# Designing a minibinder for a Flavobacterium TonB-like protein

The binder covers a helix, a neighboring stretch of β-sheet and the C-terminal tail of its target, a TonB-like protein from Flavobacterium.

Target sequence: MKKLIFFILLFSVTFGQNKKEVTKEEKIYNQNELDETAHYIDGKDLLYAKIYRNYKNPTALEKNDITRCSIAISFTIEKNGKISNLKSIRDCGLGSGEEAIRVLKSIKGWKPGRIKNKAVRSSYIISIHLRNLE

Starting binder, 64 residues: MRFKIVTEKEFKEILKELAKKNPEKAEKYRELYEEIKEENPLGDDPVVILFEDGWLFVVRREND

In silico complex, binder last:
């Protein structure tokens, strides 16, 4: 009886500790917290040129005469320069956010942000502003 | 689609040349540029303008 109760408590404590033993995730910093910001290796001008050249306006936006769409994608730049956790935080629906994520996934050459000269994980946001005059 | 990286000064000159032929269109591009800047007034991200004839202008922000 005492052994069964102790086993149940150990199981409960171990299971609860496993849930409280959340894998220690390394902090994801905001760009304003960094000594050196995360960046695309060839600079922002070429980054944005790449994004806009590869962005294919979804047919559904055109069909609905949407001539203005602001899209914001957040993602993590990892310590090794890979990107993860891509999310659309603002888009116009109709595939607009998904297309932005597709384009961003295709871009390589990210450099991590740094604190005290050490690479850290950081959050990055890219905005895409689709504007057609006609 | 072709692109050209320009400064804000260079973009304003491009708009001045356009205005000689089409002042209404030049003003619309100017308003569009300012509208995009207002969406990120503290950012240093370039402003990308889909210009006529299939050009993209990547307009470099000056220090603000």
């Amino acid at each position: 009886m005492k052994k069964l109760i102790f086993f149940i408590l150990l199981f409960s404590v171990t299971f609860g500790q496993n849930k409280k033993e959340v894998t220690k995730e390394e902090k994801i910093y905001n760009q304003n917290e960094l000594d050196e910001t995360a960046h695309y290796i060839d600079g922002k001008d070429l980054l944005y040129a790449k994004i806009y050249r590869n962005y294919k306006n979804p047919t559904a936006l055109e069909k609905n005469d949407i001539t203005r769409c602001s899209i914001a994608i957040s993602f993590t730049i990892e310590k090794n320069g890979k990107i993860s956790n891509l999310k659309s935080i603002r888009d116009c629906g109709l595939g607009s956010g998904e297309e932005a994520i597709r384009v961003l996934k295709s871009i390589k050459g990210w450099k991590p942000g740094r604190i005290k000269n050490k690479a850290v994980r950081s959050s990055y946001i890219i905005s895409i502003h689709l504007r057609n005059l006609e | 689609m072709r692109f050209k990286i320009v400064t804000e000064k260079e973009f304003k000159e491009i708009l001045k040349e356009l205005a000689k032929k089409n002042p209404e269109k030049a003003e619309k591009y100017r308003e569009l540029y300012e509208e995009i800047k207002e969406e990120n007034p503290l950012g240093d991200d370039p402003v990308v303008i889909l210009f006529e004839d299939g050009w993209l202008f990547v307009v470099r922000r000056e220090n603000d």

All structures and binding effects here are computed, so experiments might show something different. Each design is made from, and compared with, the best so far, called the working design. Target residues are labelled as such; all others belong to the binder.

## The loop after the second helix

Does Pro41Leu strengthen binding? Pro41, in this loop, has no steady target contact.

Result: Yes, predicted binding strengthens, and the mutation is kept. Leu41 rests on target Ile125 and Ser127, and Asn40 gains a hydrogen bond to target His129, although Glu39 stops packing there. Leucine probably covers a patch that proline cannot reach.

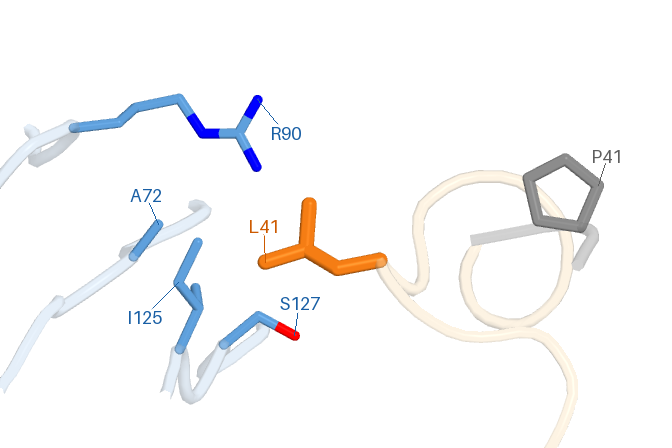
Pro41Leu near target Ile125 and Ser127, with the old binder laid onto the new pose (old side chain gray, new orange, target residues blue). In every panel, a dashed line is a polar contact in that particular model; the text counts only contacts that most of the models share.

How does Leu42Asn change affinity? Leu42 only grazes target Lys44.

Result: Predicted affinity rises, and Asn42 is carried forward. It also just brushes that lysine, so contacts do not explain the gain. A polar residue may suit this loop position better.

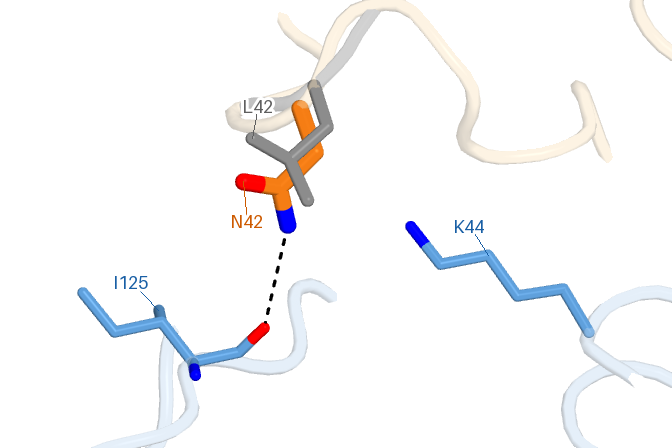
Leu42Asn near target Lys44 and Ile125.

## Along the target helix

Is Val58Leu an improvement? Val58, on the third strand, sits against target Asp45 and Ala49.

Result: No, it is a large predicted step backward. Leu58 additionally reaches target Tyr48, but Ile5 loses target Leu46 and Pro46 loses target Lys44. The longer side chain may wedge the surfaces apart.

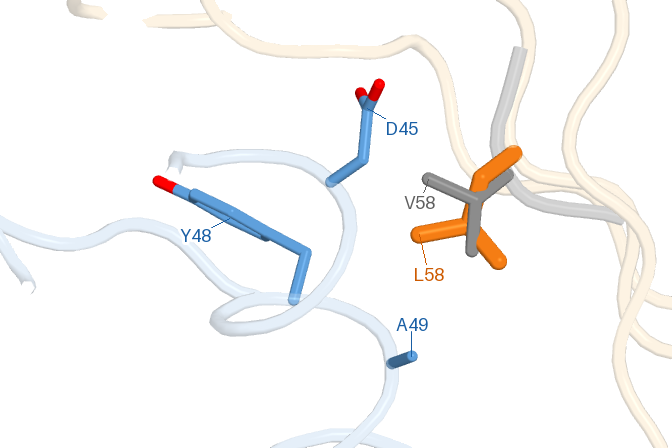
Val58Leu with target Asp45, Tyr48 and Ala49.

Does Asp44Ile impair binding? Loop residue Asp44 forms a salt bridge with target Lys44.

Result: Yes, modelled binding suffers. Isoleucine hardly meets the lysine and cannot pair with its charge, which likely explains the loss.

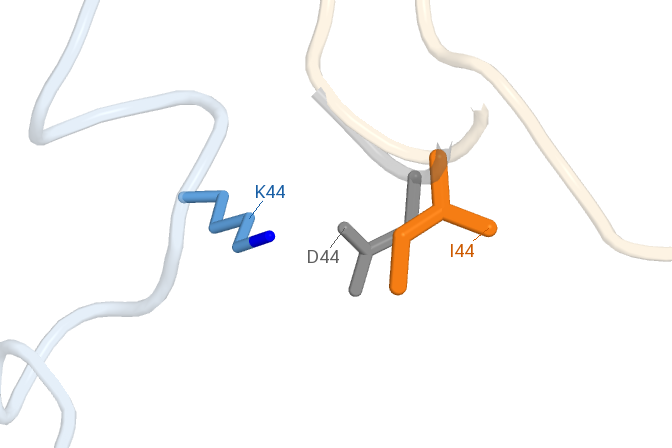
Asp44Ile beside target Lys44.

Does the Pro46Asp variant hold on as well as before? Pro46, in the same loop, nestles against target Lys44 and Tyr48.

Result: No, it is predicted to hold far less well, and it cannot be placed reliably on the target. Proline probably supplies loop rigidity and a nonpolar surface that aspartate lacks.

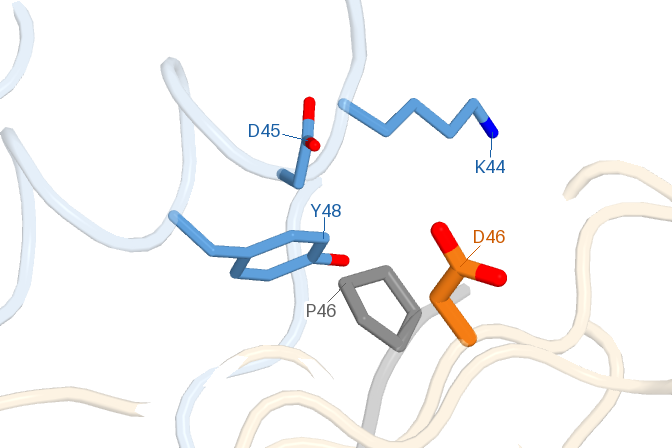
Pro46Asp with target Lys44, Asp45 and Tyr48.

## Across the tail, sheet and helix

Is Tyr29Leu a downgrade? Tyr29, on the second helix, leans on Leu133 in the target's tail.

Result: Yes, a predicted downgrade. Leu29 keeps that contact, so the cause is unclear; the ring may cover more surface or support the binder's fold.

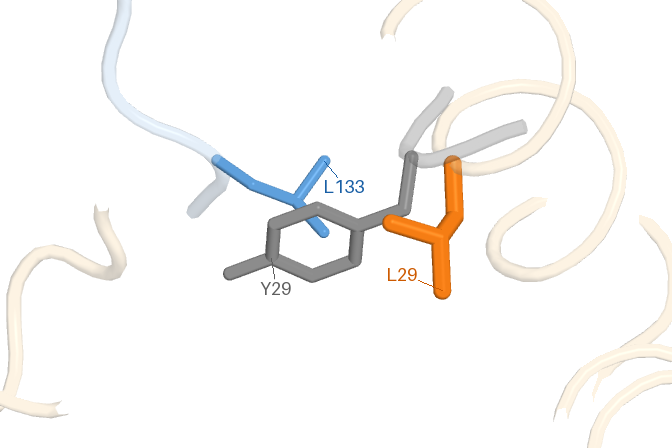
Tyr29Leu beside target Leu133.

Does Leu41Asn strengthen binding? Leu41 lies across target Ile125 and Ser127.

Result: No, predicted binding becomes much weaker, with no dependable bound arrangement. A polar amide is probably a poor partner for the target's isoleucine.

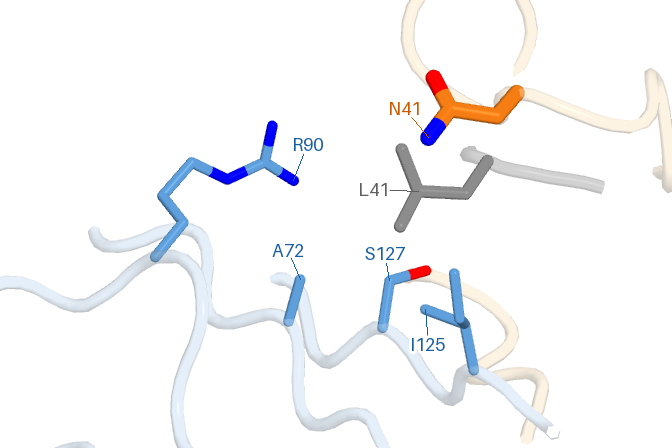
Leu41Asn laid onto the earlier design's pose, near target Ile125 and Ser127.

How does Ile5Trp/Pro46Met change affinity? Ile5, on the first strand, touches target Asp45 and Leu46, while Pro46 touches target Lys44 and Tyr48.

Result: Predicted affinity falls sharply, and the binder's placement becomes uncertain. Tryptophan may crowd the target helix, or methionine may loosen the loop; their effects cannot be separated.

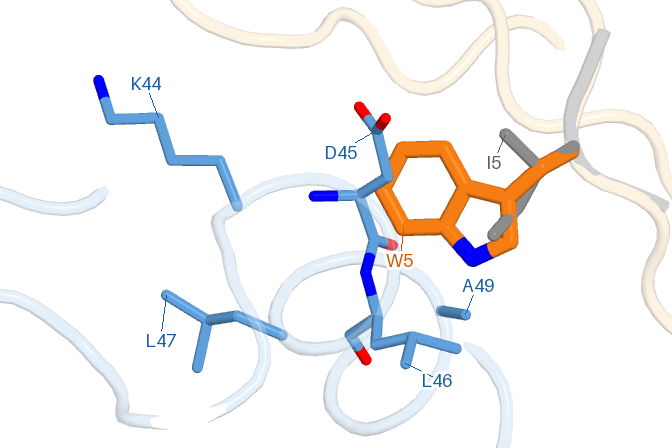
Ile5Trp laid onto the earlier design's pose, near target Asp45 and Leu46.

Is Leu32Tyr/Glu62Lys an improvement? Leu32, on the second helix, contacts target Arg131 and Leu133. Glu62, near the binder's end, has no lasting contact.

Result: Yes, a predicted improvement, and both mutations join the working design. Tyr32 keeps the same partners, Lys62 stays clear of the target, and Lys28 now lies near the like-charged target Arg68. A ring may suit the arginine's flat face, but neither mutation can claim the credit alone.

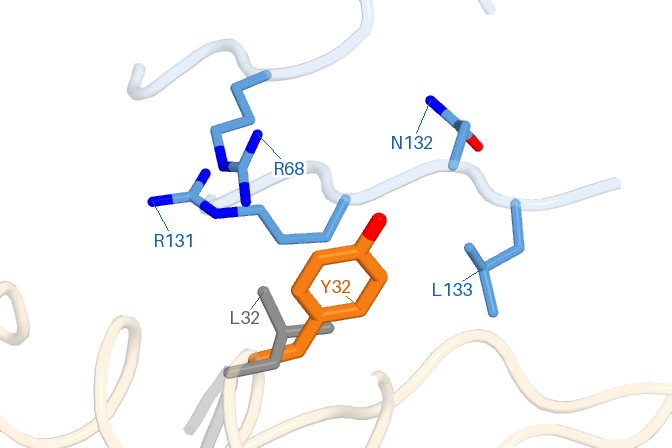
Leu32Tyr with target Arg68, Arg131 and Leu133.

## Facing the target sheet

Does Leu41Phe impair binding? Leu41 covers target Ile125 and Ser127.

Result: Yes, computed binding is impaired. Phe41 touches both residues, and Asn42 gains a hydrogen bond to the backbone of target Ile125. Nonpolar character alone seems insufficient: leucine's shape probably fits better than a rigid ring.

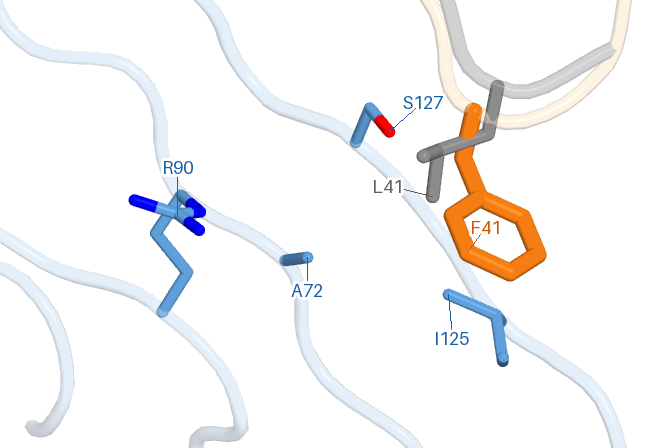
Leu41Phe with target Ile125 and Ser127.

Does the Ile5Val/Glu39Tyr variant hold on as well as before? Ile5 meets target Asp45 and Leu46. Glu39, on the second helix, hydrogen-bonds to target Ser70 and pairs with target Arg131.

Result: No, its predicted hold is much poorer. Val5 no longer reaches target Leu46. Tyr39 packs against target Ser70 and His129 and makes a backbone hydrogen bond with target Arg90, but the salt bridge and Asn40's hydrogen bond disappear. Either mutation could be responsible.

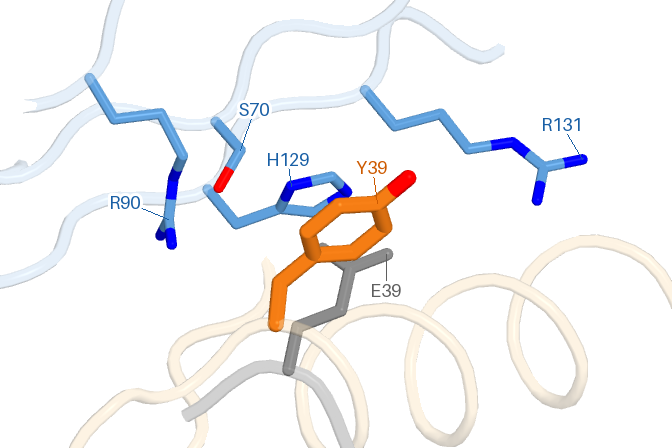
Glu39Tyr with target Ser70, Arg90, His129 and Arg131.

Is Asp45Tyr a downgrade? The binder's loop residue Asp45 pairs with target Lys44, and both touches and hydrogen-bonds to target Tyr48.

Result: Yes, a large predicted downgrade. Tyr45 reaches target Ser127 and His129, hydrogen-bonding to the latter, but gives up both original polar links. Asn40 also loses target His129, and Leu41 loses target Ile125. The bulky ring apparently displaces useful neighbors.

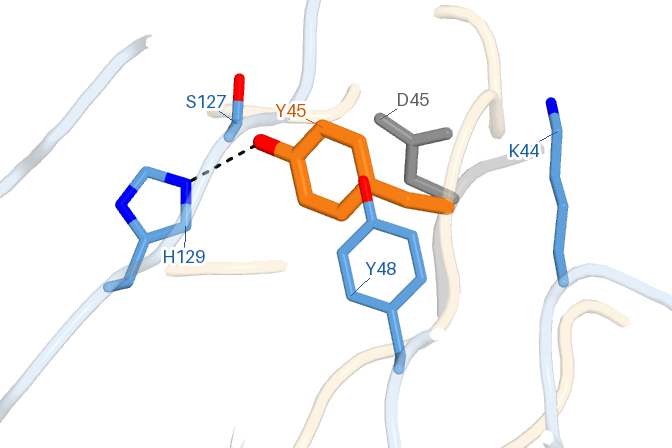
Asp45Tyr with target Lys44, Tyr48, Ser127 and His129.

## Around the interface rim

Does Asn42Lys/Glu52Asp strengthen binding? Asn42 skims target Lys44 and Ile125, while Glu52, on the second strand, makes no regular contact.

Result: No, predicted binding stays about level, and neither mutation is kept. Lys42 hydrogen-bonds to the backbone of target Ile125 but approaches the positive target Lys44. Asp52 touches target Leu133, while Leu41 loses target Ile125. Gains and losses may cancel.

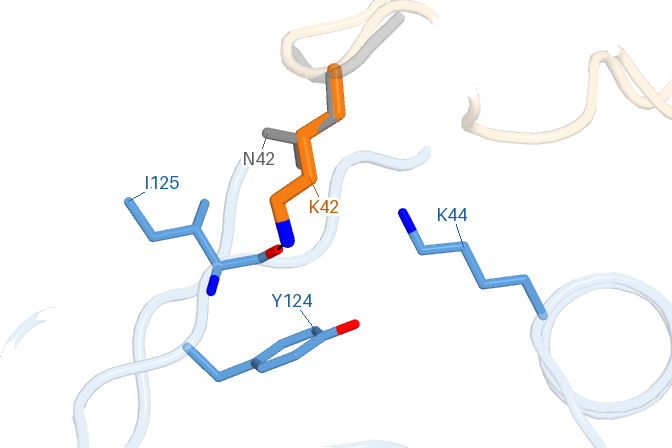
Asn42Lys with target Lys44, Tyr124 and Ile125.

How does Leu56Ile change affinity? Leu56, on the third strand, rests on target Tyr52.

Result: Predicted affinity is essentially unchanged, so Leu56 stays. Isoleucine keeps that contact and adds target Arg53, suggesting room for either shape.

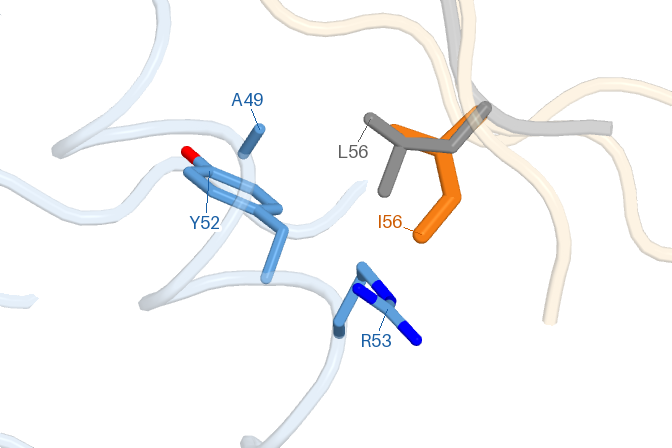
Leu56Ile with target Ala49, Tyr52 and Arg53.

Is Tyr32Leu/Tyr33Phe an improvement? Tyr32 contacts target Arg131 and Leu133; its helix neighbor Tyr33 has no steady partner on the target.

Result: No, it is a predicted step backward. Leu32 keeps both partners, and Phe33 gains none. This fits a preference for tyrosine at 32, though losing the hydroxyl at 33 could also matter.

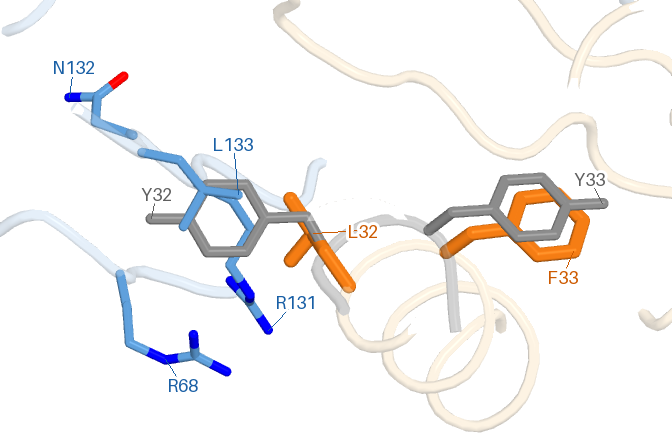
Tyr32Leu/Tyr33Phe near target Arg131 and Leu133.

## The binder's strands and second helix

Does Phe51Leu/Val58Ile impair binding? Phe51, on the second strand, makes no persistent target contact, while Val58 meets target Asp45 and Ala49.

Result: Yes, predicted binding weakens. Ile58 keeps both partners, and Leu51 has none. Extra bulk at 58 may again be unwelcome, but replacing Phe51 could also disturb the fold.

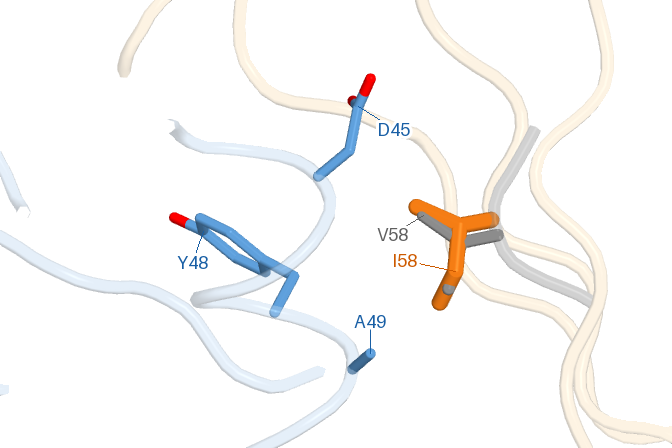
Val58Ile with target Asp45, Tyr48 and Ala49.

Does the Tyr32Trp/Pro46Leu variant hold on as well as before? Tyr32 lies against target Arg131 and Leu133, and Pro46 against target Lys44 and Tyr48.

Result: No, the modelled hold is far weaker, and no trustworthy complex emerges. Losing proline is the likelier cause, given the other variants at 46, although tryptophan may contribute.

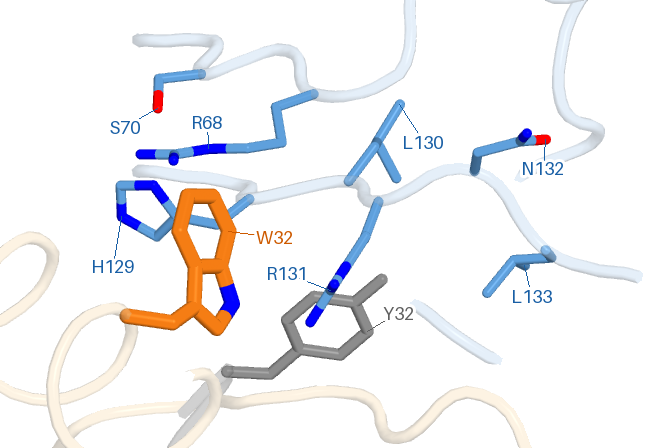
Tyr32Trp near target His129, Arg131 and Leu133.

Is Lys25Val a downgrade? Lys25, on the second helix, touches target Leu133.

Result: No, it is predicted to be a lateral move, and Lys25 stays. Valine scarcely reaches the leucine, while Glu39 gains a hydrogen bond to target His129. The lysine's contact may contribute little.

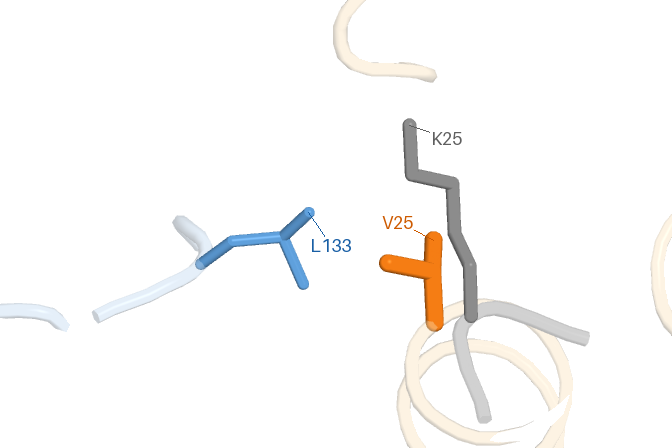
Lys25Val beside target Leu133.

Does Glu35Phe/Val48Ile strengthen binding? Glu35, on the second helix, forms salt bridges with target Arg68 and Arg131. Val48, on the second strand, sits against target Tyr48 and Tyr52.

Result: No, predicted binding weakens greatly. Ile48 keeps both tyrosines, and Phe35 packs against target Arg68. Glu31 and Glu39 gain salt bridges to target Arg68 and Arg90, respectively, but Tyr32 loses target Leu133 and Ile36 loses target Arg131. Removing Glu35's charge is a plausible cause, though crowding at 48 remains possible.

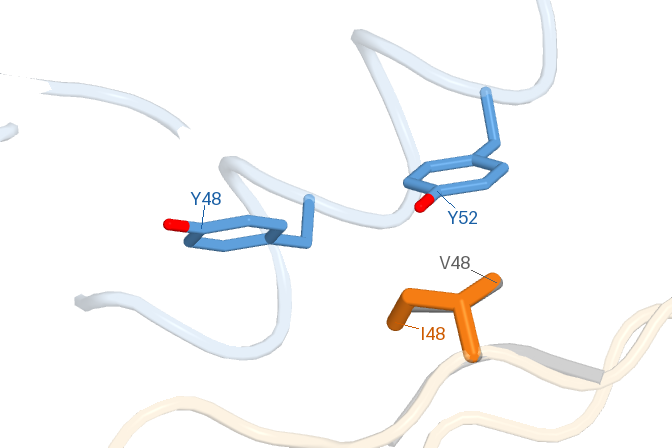
Val48Ile with target Tyr48 and Tyr52.

## What the target wants from a binder

The best design overall carries Leu32Tyr/Pro41Leu/Leu42Asn/Glu62Lys. It is predicted to bind far better than the starting binder, with a confidently modelled interface.

Final sequence: MRFKIVTEKEFKEILKELAKKNPEKAEKYREYYEEIKEENLNGDDPVVILFEDGWLFVVRRKND

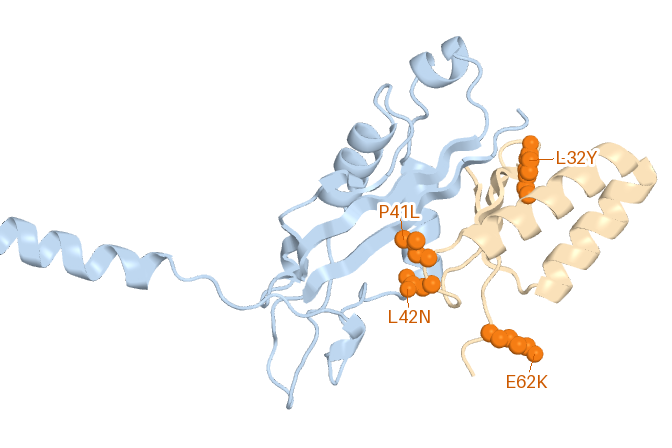
The final complex, with the target pale blue, the binder pale orange and side chains that differ from the start as orange spheres.

Along the target helix, the predictions favor closely fitting nonpolar residues: Ile5, Pro46, Val48, Val58, and leucine or isoleucine at 56. They also favor Asp44 and Asp45 facing target Lys44. Phe3 and Arg60 contact this helix too, but are untested.

On the target sheet, the predictions favor leucine at 41 over target Ile125 and Ser127, with a polar neighbor at 42. Toward the tail, they favor Tyr29 and probably Tyr32 against target Leu133. Glu35 and Glu39 appear worth keeping opposite the target's arginines, although that evidence comes from paired mutations.

The predictions argue against replacing Pro46, enlarging Val58, putting asparagine or phenylalanine at 41, or trading salt bridges for hydrophobic bulk. An added contact seems to offer little when it dislodges the ones around it.